Side-chain edits in a minibinder against a clostridial ferritin-like protein

The target is a ferritin-like domain-containing protein from Clostridium.

Target sequence: MKNRNINDLNTLLKGEYMAIDKYDHYIKGIVNEQVKGELQNIQKMHKKQAENISTKIQQLGGNPLNGSGITGFISDIASNIRNEKDAQSILKGAIEGEKMGLDATTQILNNITDEDSKNLINGIINENRNALSALGSITNNSNNIQ

Starting binder sequence: SIEKEIKKLIKEAKKLIKELKSKPIDEEIKDELKEIFGTDFLEDVVENSGVYSKIIIIMLKFVIFIAEEALEKLQ

This is the structural model for those sequences.
Amino acid sequence: MKNRNINDLNTLLKGEYMAIDKYDHYIKGIVNEQVKGELQNIQKMHKKQAENISTKIQQLGGNPLNGSGITGFISDIASNIRNEKDAQSILKGAIEGEKMGLDATTQILNNITDEDSKNLINGIINENRNALSALGSITNNSNNIQ
Amino acid sequence: SIEKEIKKLIKEAKKLIKELKSKPIDEEIKDELKEIFGTDFLEDVVENSGVYSKIIIIMLKFVIFIAEEALEKLQ
């Protein structure tokens, strides 16, 4: 049965919830509207990815995890930060976080045996690579605007 | 203080990474993972602990990364 694949997909789903909360923190801290808009677009991407993973888990007969746990603790920490609206620092953090997520997603793909789940995860990898490229472009443009 | 809580989280996460690299997930590790990731996560992941140590290490590094960003902004 597909219990191992369900566990792998739920691990990926937890990672998506962590990403969504990280972007929520960055979006609250940013003033630059162009950068904020791009961060919001990438957060929407992760929200859609989480929905698609949850649907796949249900199709396999599993129960998708809820988005709770670590994000509540991190959000409590973040709410006490006096925000510095440094777009470059936020973009650097977003790029590093996407790289970590891409690494974890790639390792999860290597465990997956279900073809429909492989196709979903490959799509997520491609979308995440596109997000990394967009973050890199914004970062370079912000440096050049100085 | 919030700064002390952040430093404690970083220290515990780094210790947990070292333990995961050196031994299989035991009951102490499970308790520490529950504190960081929540009980729902552990019910699904820890049952396959040998395969998931690498993935859990990546997730702990992500927690450390966010926590270190928060600490820098407090200082």

All structures and binding effects described here are computational predictions, with no experimental measurement behind them.

The first round tests Glu69Arg in the binder's third helix, and the edit is predicted to be damaging. In the starting design, Glu69 lies against target Tyr26 and forms a hydrogen bond with it. With arginine, the complex can no longer be placed reliably. A longer side chain of opposite charge probably cannot replace the carboxylate as the tyrosine's partner. The starting design remains the baseline.

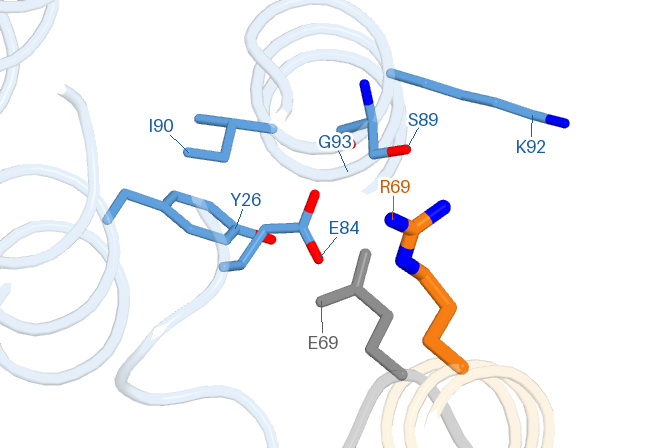
Glu69Arg near target Tyr26, Glu84 and Lys92, with the old side chain in gray, the new one in orange and target residues in blue. Throughout, dashed lines are the polar contacts of just the one model drawn; the text goes by what most predictions agree on, which may be fewer bonds.

Round two pairs Phe65Trp/Glu69Lys, and the modelled interaction gets weaker. Binder Phe65, also in helix 3, normally rests on target Gly93, Glu96 and Met100, but the variant has no dependable pose to compare. Tryptophan may be too large for this patch, although losing the glutamate beside target Tyr26 could be explanation enough. Neither edit is kept.

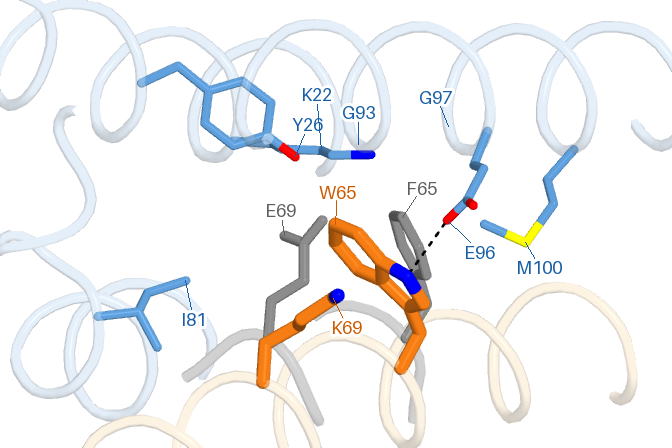
Phe65Trp/Glu69Lys with target Tyr26, Gly93, Glu96 and Met100.

With Phe62Ile/Ile66Gln in round three, predicted affinity increases. In the middle of helix 3, Ile62 retains the phenylalanine's contacts with target Met18 and Met100 while giving up Lys22 and Gly97. Gln66 stays against target Lys22 but leaves Ile74. Elsewhere, binder Leu9 reaches target Ile74 and binder Tyr52 forms a hydrogen bond to target Thr11. A smaller hydrophobic residue between the methionines and a polar one beside the lysine may let the helix settle better, though their effects cannot be separated. Both enter the baseline.

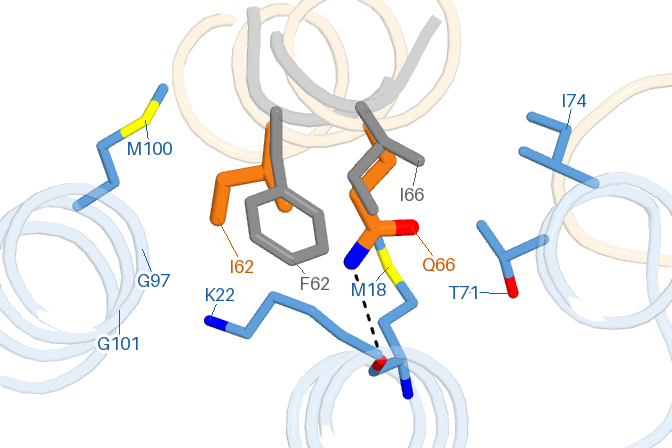
Phe62Ile/Ile66Gln among target Met18, Lys22, Ile74 and Met100.

Round four, Phe37Ile/Glu69Ala, gives a far poorer predicted binder. Phe37, in binder helix 2, lies against target Lys14 and hydrogen-bonds to it through the backbone. The variant removes this ring together with the carboxylate that engages target Tyr26, and its docking becomes uncertain. Either loss could be responsible, and both edits are dropped.

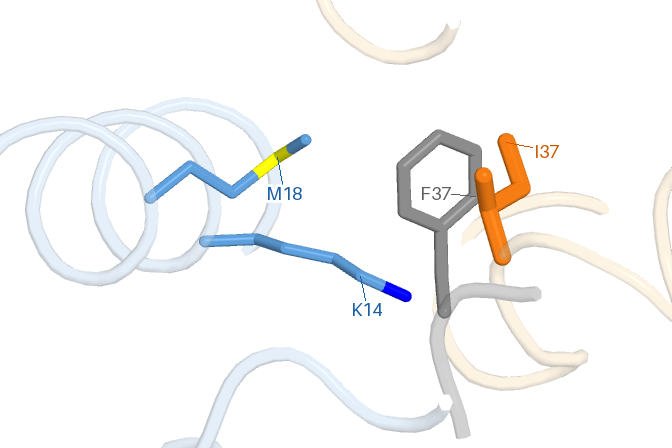
Phe37Ile beside target Lys14 and Met18.

In round five, Val46Phe lowers predicted affinity. The valine, in the binder loop before helix 3, touches target Arg4 and Asn7, whereas phenylalanine finds no lasting partner. Binder Phe41 gains contact with target Lys14 and Leu65, but the hydrogen bond from binder Tyr52 to target Thr11 disappears. The bulky ring seems to rearrange the loop without adding useful surface, so valine stays.

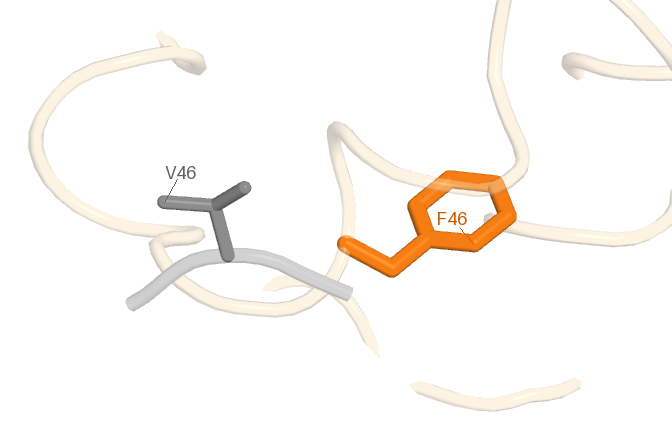
Val46Phe, with the old binder laid onto the new pose and no target residue near enough to draw.

Round six introduces Ile2Asp/Val51Lys, a combination predicted to be advantageous. Asp2, at the start of helix 1, touches target Ile77 as the isoleucine did. Lys51, early in helix 3, loses the valine's contact with target Asn111 and sits near the like-charged Arg4. These local changes do not explain the gain. New contacts elsewhere may contribute, with binder Met59, Val63 and Gln66 meeting target Thr11, Ile70 and Thr71, respectively. The pair is carried forward.

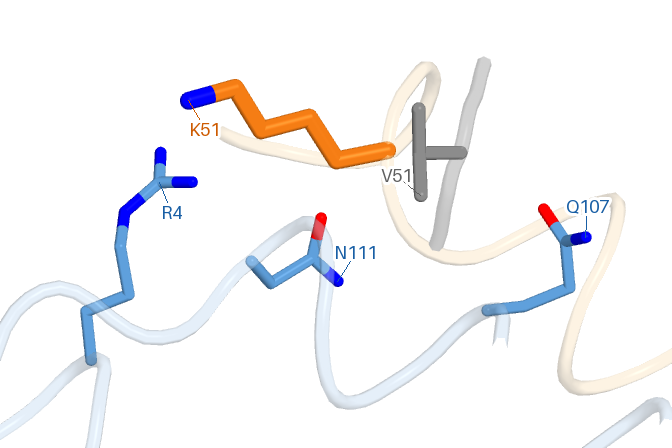
Val51Lys near target Arg4, Gln107 and Asn111.

The modelled interaction weakens with Phe37Met/Ile55Leu in round seven. Met37 preserves the backbone hydrogen bond to target Lys14 but not the ring's packing on Lys14 and Met18. Leu55, in helix 3, adds target Thr11 and Ala104 to the isoleucine's partners, Gln107 and Ile108. Meanwhile, the main-chain hydrogen bond between binder Ile36 and target Ile70 is lost. Wider contact at position 55 apparently fails to offset the losses around helix 2, and the baseline is unchanged.

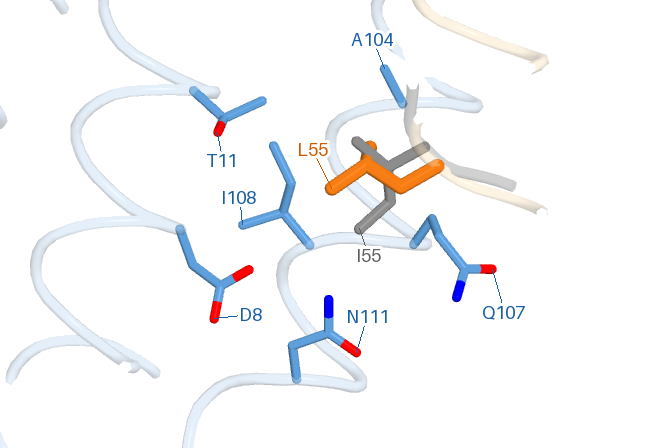
Ile55Leu with target Thr11, Ala104, Gln107 and Ile108.

Round eight combines Glu5His/Glu69Arg and is predicted to be severely damaging. In the baseline, Glu5 of helix 1 leans on target Phe73 and Glu69 hydrogen-bonds to target Tyr26, while the variant yields no trustworthy arrangement. Since Glu69Arg was already unfavorable alone, the histidine's share is unclear. Both glutamates are retained.

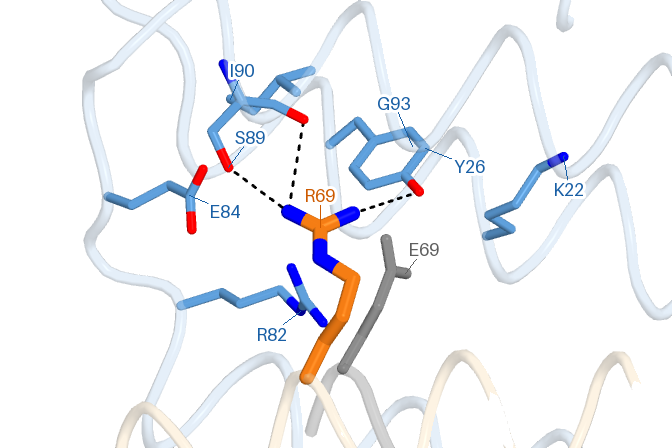
Glu69Arg near target Lys22, Tyr26 and Glu84.

Predicted affinity falls steeply in round nine with Ile55Tyr. The tyrosine hydrogen-bonds to the backbone of target Thr11 and touches Thr11, Ala104 and Ile108, but leaves Gln107. Farther away, binder Phe37 comes off target Lys14 and Met18, and binder Glu5 off target Phe73. The large ring may prop the two proteins apart, costing more than its hydrogen bond returns. It is not adopted.

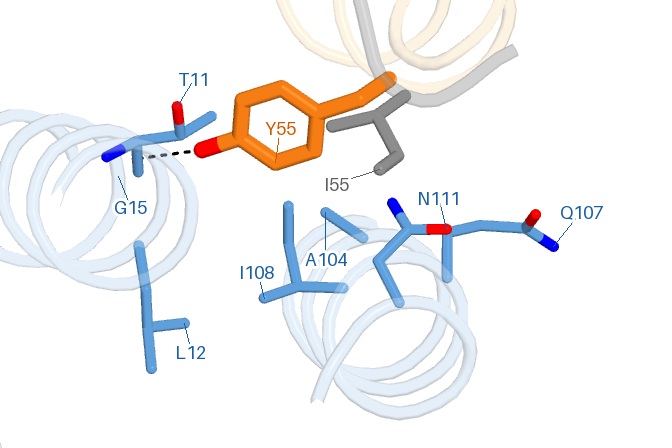
Ile55Tyr among target Thr11, Ala104, Gln107 and Ile108.

Glu43Asp, in round ten, is predicted to be tolerated, with no clear change. Neither side chain at this binder loop position makes persistent contact with the target, so shortening it while keeping its charge plausibly matters little. The baseline keeps Glu43.

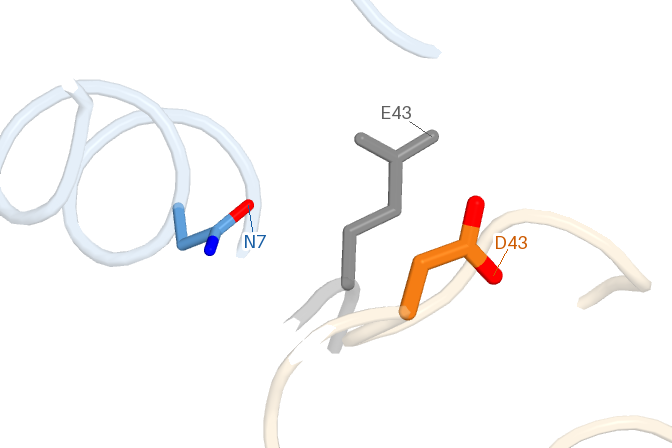
Glu43Asp with target Asn7.

Round eleven tries Phe41Leu in the same loop and produces a poorer predicted binder. Leucine exchanges the ring's contact with target Lys14 for Thr11 and Leu65. Binder Phe37 also loses target Met18, and the main-chain bond from binder Ile36 to target Ile70 breaks. The aromatic ring may both cover the lysine's hydrocarbon stem and steady the neighboring binder residues. Phe41 is retained.

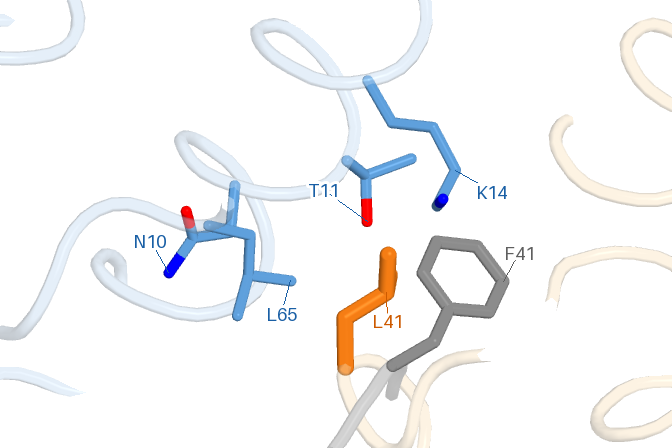
Phe41Leu beside target Thr11, Lys14 and Leu65.

In round twelve, Lys73Leu makes the modelled interaction stronger. Near the end of helix 3, the lysine touches only target Ile81, whereas leucine also reaches Ala78, Arg82 and Lys85. Binder Ile58 additionally meets target Gln107. Leucine probably suits a patch formed by nonpolar residues and the stems of basic ones, and it removes a positive charge from their vicinity. This edit joins the baseline.

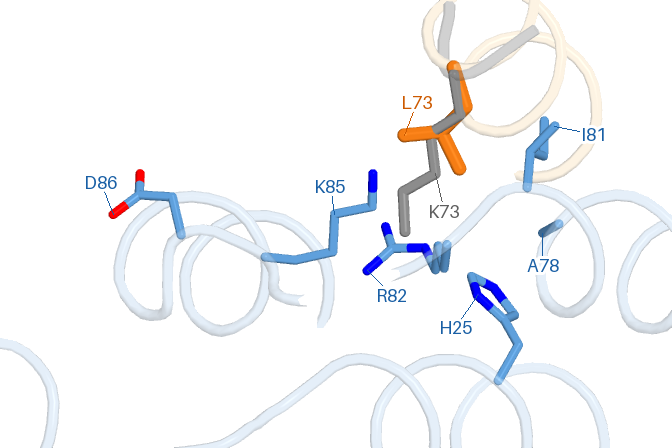
Lys73Leu against target Ala78, Ile81, Arg82 and Lys85.

Val63Leu/Leu73Tyr follows in round thirteen, and predicted affinity decreases. Leu63, in helix 3, touches target Ile70 as valine did, but binder Ile36 loses its main-chain bond to that residue. Tyr73 gains a hydrogen bond to target His25 and keeps Ala78 and Lys85, while leaving Ile81 and Arg82. Crowding near target Ile70 or poorer coverage of Ile81 could account for the result, and neither edit is kept.

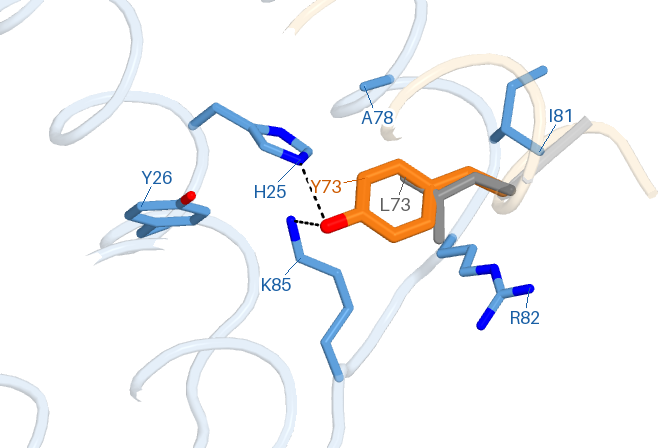
Leu73Tyr with target His25, Ala78, Ile81 and Lys85.

Round fourteen, Asp40Phe, leaves predicted affinity about where it was. The binder's loop aspartate forms a salt bridge with target Lys14 and touches Leu65, whereas phenylalanine makes no steady contact. The salt bridge thus appears to contribute little, perhaps because water competes for exposed charges. With nothing gained, Asp40 stays.

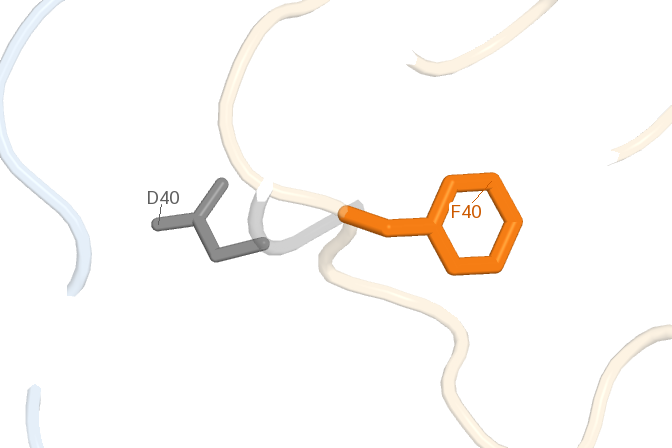
Asp40Phe, with the old binder superposed on the new pose and no target residue close enough to show.

Gly50Glu/Ile55Val is predicted to be tolerated in round fifteen, without clear benefit. Position 50, at the start of helix 3, does not engage the target with either residue. Val55 keeps the isoleucine's contacts with target Gln107 and Ile108, consistent with their similar branched shapes. Binder Ile36 loses its main-chain bond to target Ile70, so that loss is not always costly. The baseline stands.

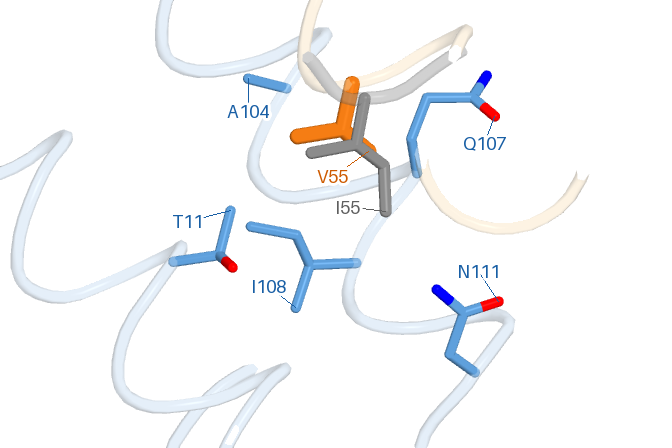
Ile55Val near target Ala104, Gln107 and Ile108.

In round sixteen, Ile55Leu/Gln66Lys makes the modelled interaction much weaker. By this stage, binder Gln66 hydrogen-bonds to the backbone of target Met18 and lies against Lys22, Thr71 and Ile74. The variant cannot be positioned with confidence. Placing a positive charge in this close-packed site beside target Lys22 is a plausible cause, but Leu55 also featured in an earlier weakened design and may contribute. Both are discarded.

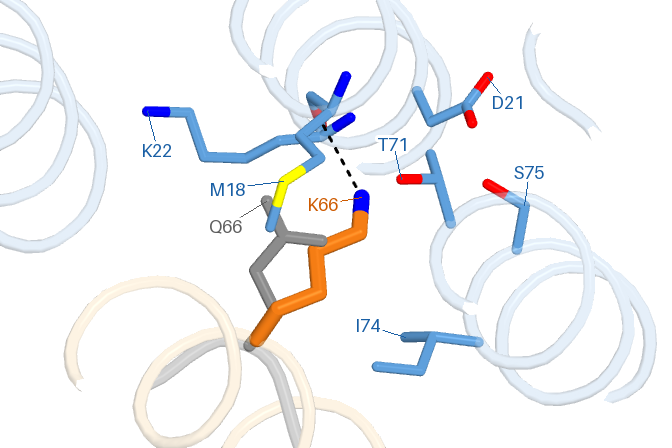
Gln66Lys among target Met18, Lys22, Thr71 and Ile74.

Round seventeen makes the single edit Phe37Tyr, which is predicted to be highly damaging. Phenylalanine provides packing on target Met18 and a backbone hydrogen bond to Lys14, while tyrosine merely grazes Lys14. Binder Ile36 and Gln66 also lose their links to target Ile70 and Thr71. The site seems unable to accommodate even an added hydroxyl, so Phe37 remains.

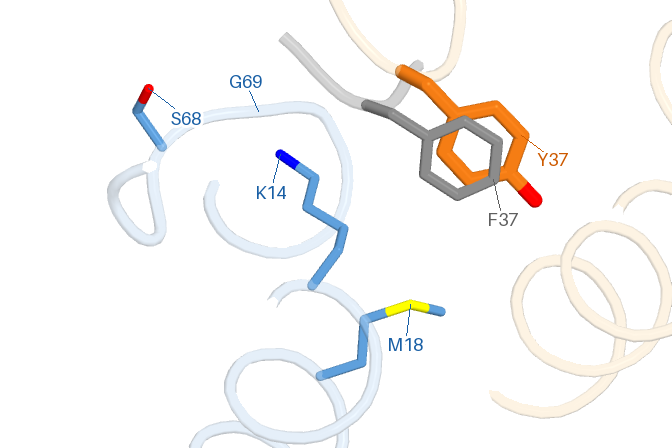
Phe37Tyr with target Lys14, Met18, Ser68 and Gly69.

A much poorer predicted binder results from Val63Tyr/Phe65Tyr in round eighteen. Tyr65 retains the contacts with target Gly93, Glu96 and Met100, but Tyr63 touches target Ile74 in place of Ile70. Binder Met59 and Gln66 part from target Thr11 and Thr71. Excess bulk at position 63 is the likelier cause, although neither edit is tested alone. Neither is carried forward.

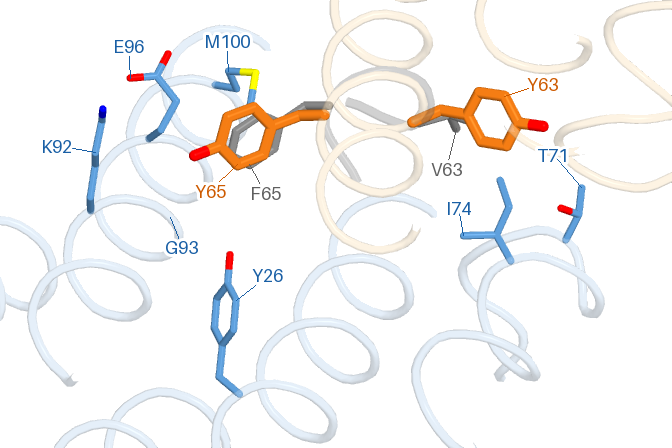
Val63Tyr/Phe65Tyr near target Ile74, Gly93, Glu96 and Met100.

Round nineteen tests Ile55Val alone, and predicted affinity is essentially unchanged. Valine again holds target Gln107 and Ile108. Binder Tyr52 gains a hydrogen bond to target Thr11, while binder Gln66 loses contact with target Lys22. The extra carbon of isoleucine appears dispensable, but removing it offers no advantage, and Ile55 stays.

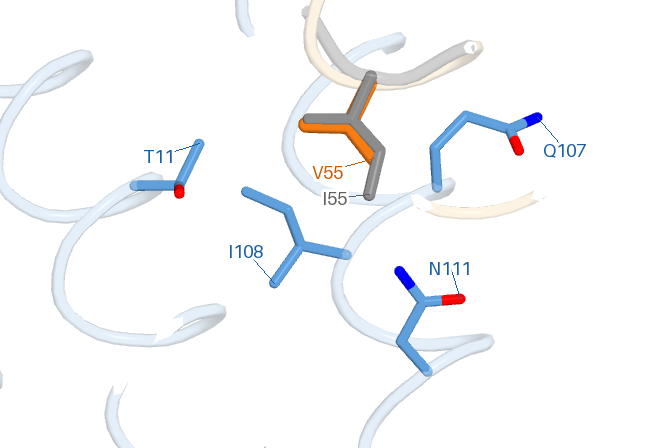
Ile55Val beside target Thr11, Gln107 and Ile108.

The best design overall is the baseline established in round twelve, carrying Ile2Asp/Val51Lys/Phe62Ile/Ile66Gln/Lys73Leu. It is a far better predicted binder than the starting design, and its interface is modelled with confidence.

Final binder sequence: SDEKEIKKLIKEAKKLIKELKSKPIDEEIKDELKEIFGTDFLEDVVENSGKYSKIIIIMLKIVIFQAEEALELLQ

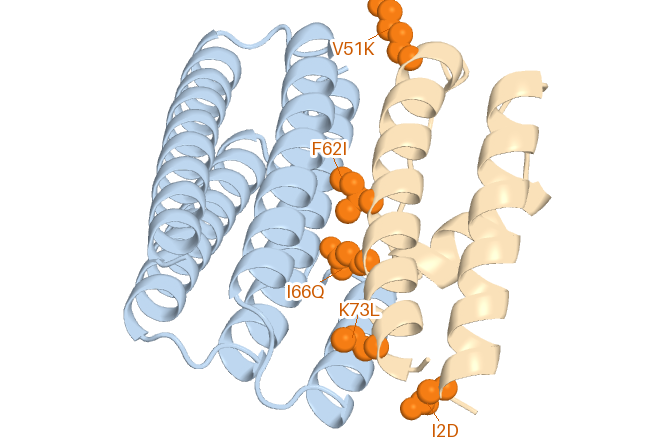
The final complex, with the target in pale blue, the binder in pale orange and side chains that differ from the start as orange spheres.

For this target, the predictions favor a binder whose third helix presents mostly compact hydrophobic side chains. These are isoleucine or valine at 55 against target Gln107 and Ile108, isoleucine at 62 against target Met18 and Met100, valine at 63 against target Ile70, and leucine at 73 on the patch around target Ile81. Binder Phe65 covers target Gly93 and Met100. The favored polar residues are Glu69, paired with target Tyr26, and a neutral Gln66 near the backbone of target Met18, although the benefits of Gln66 and Ile62 are seen only together. Outside this helix, the models prefer phenylalanine at binder positions 37 and 41, around target Lys14 and Met18, while positions 40, 43 and 50 appear more permissive.

The predictions argue against tyrosine at binder positions 37 and 55, leucine at 41, phenylalanine at 46 and replacement of Glu69. Less certainly, because the evidence comes from paired edits, they disfavor extra bulk at 63 and lysine at 66. A new hydrogen bond or a wider local contact is not favored when it comes at the expense of packing elsewhere in the interface.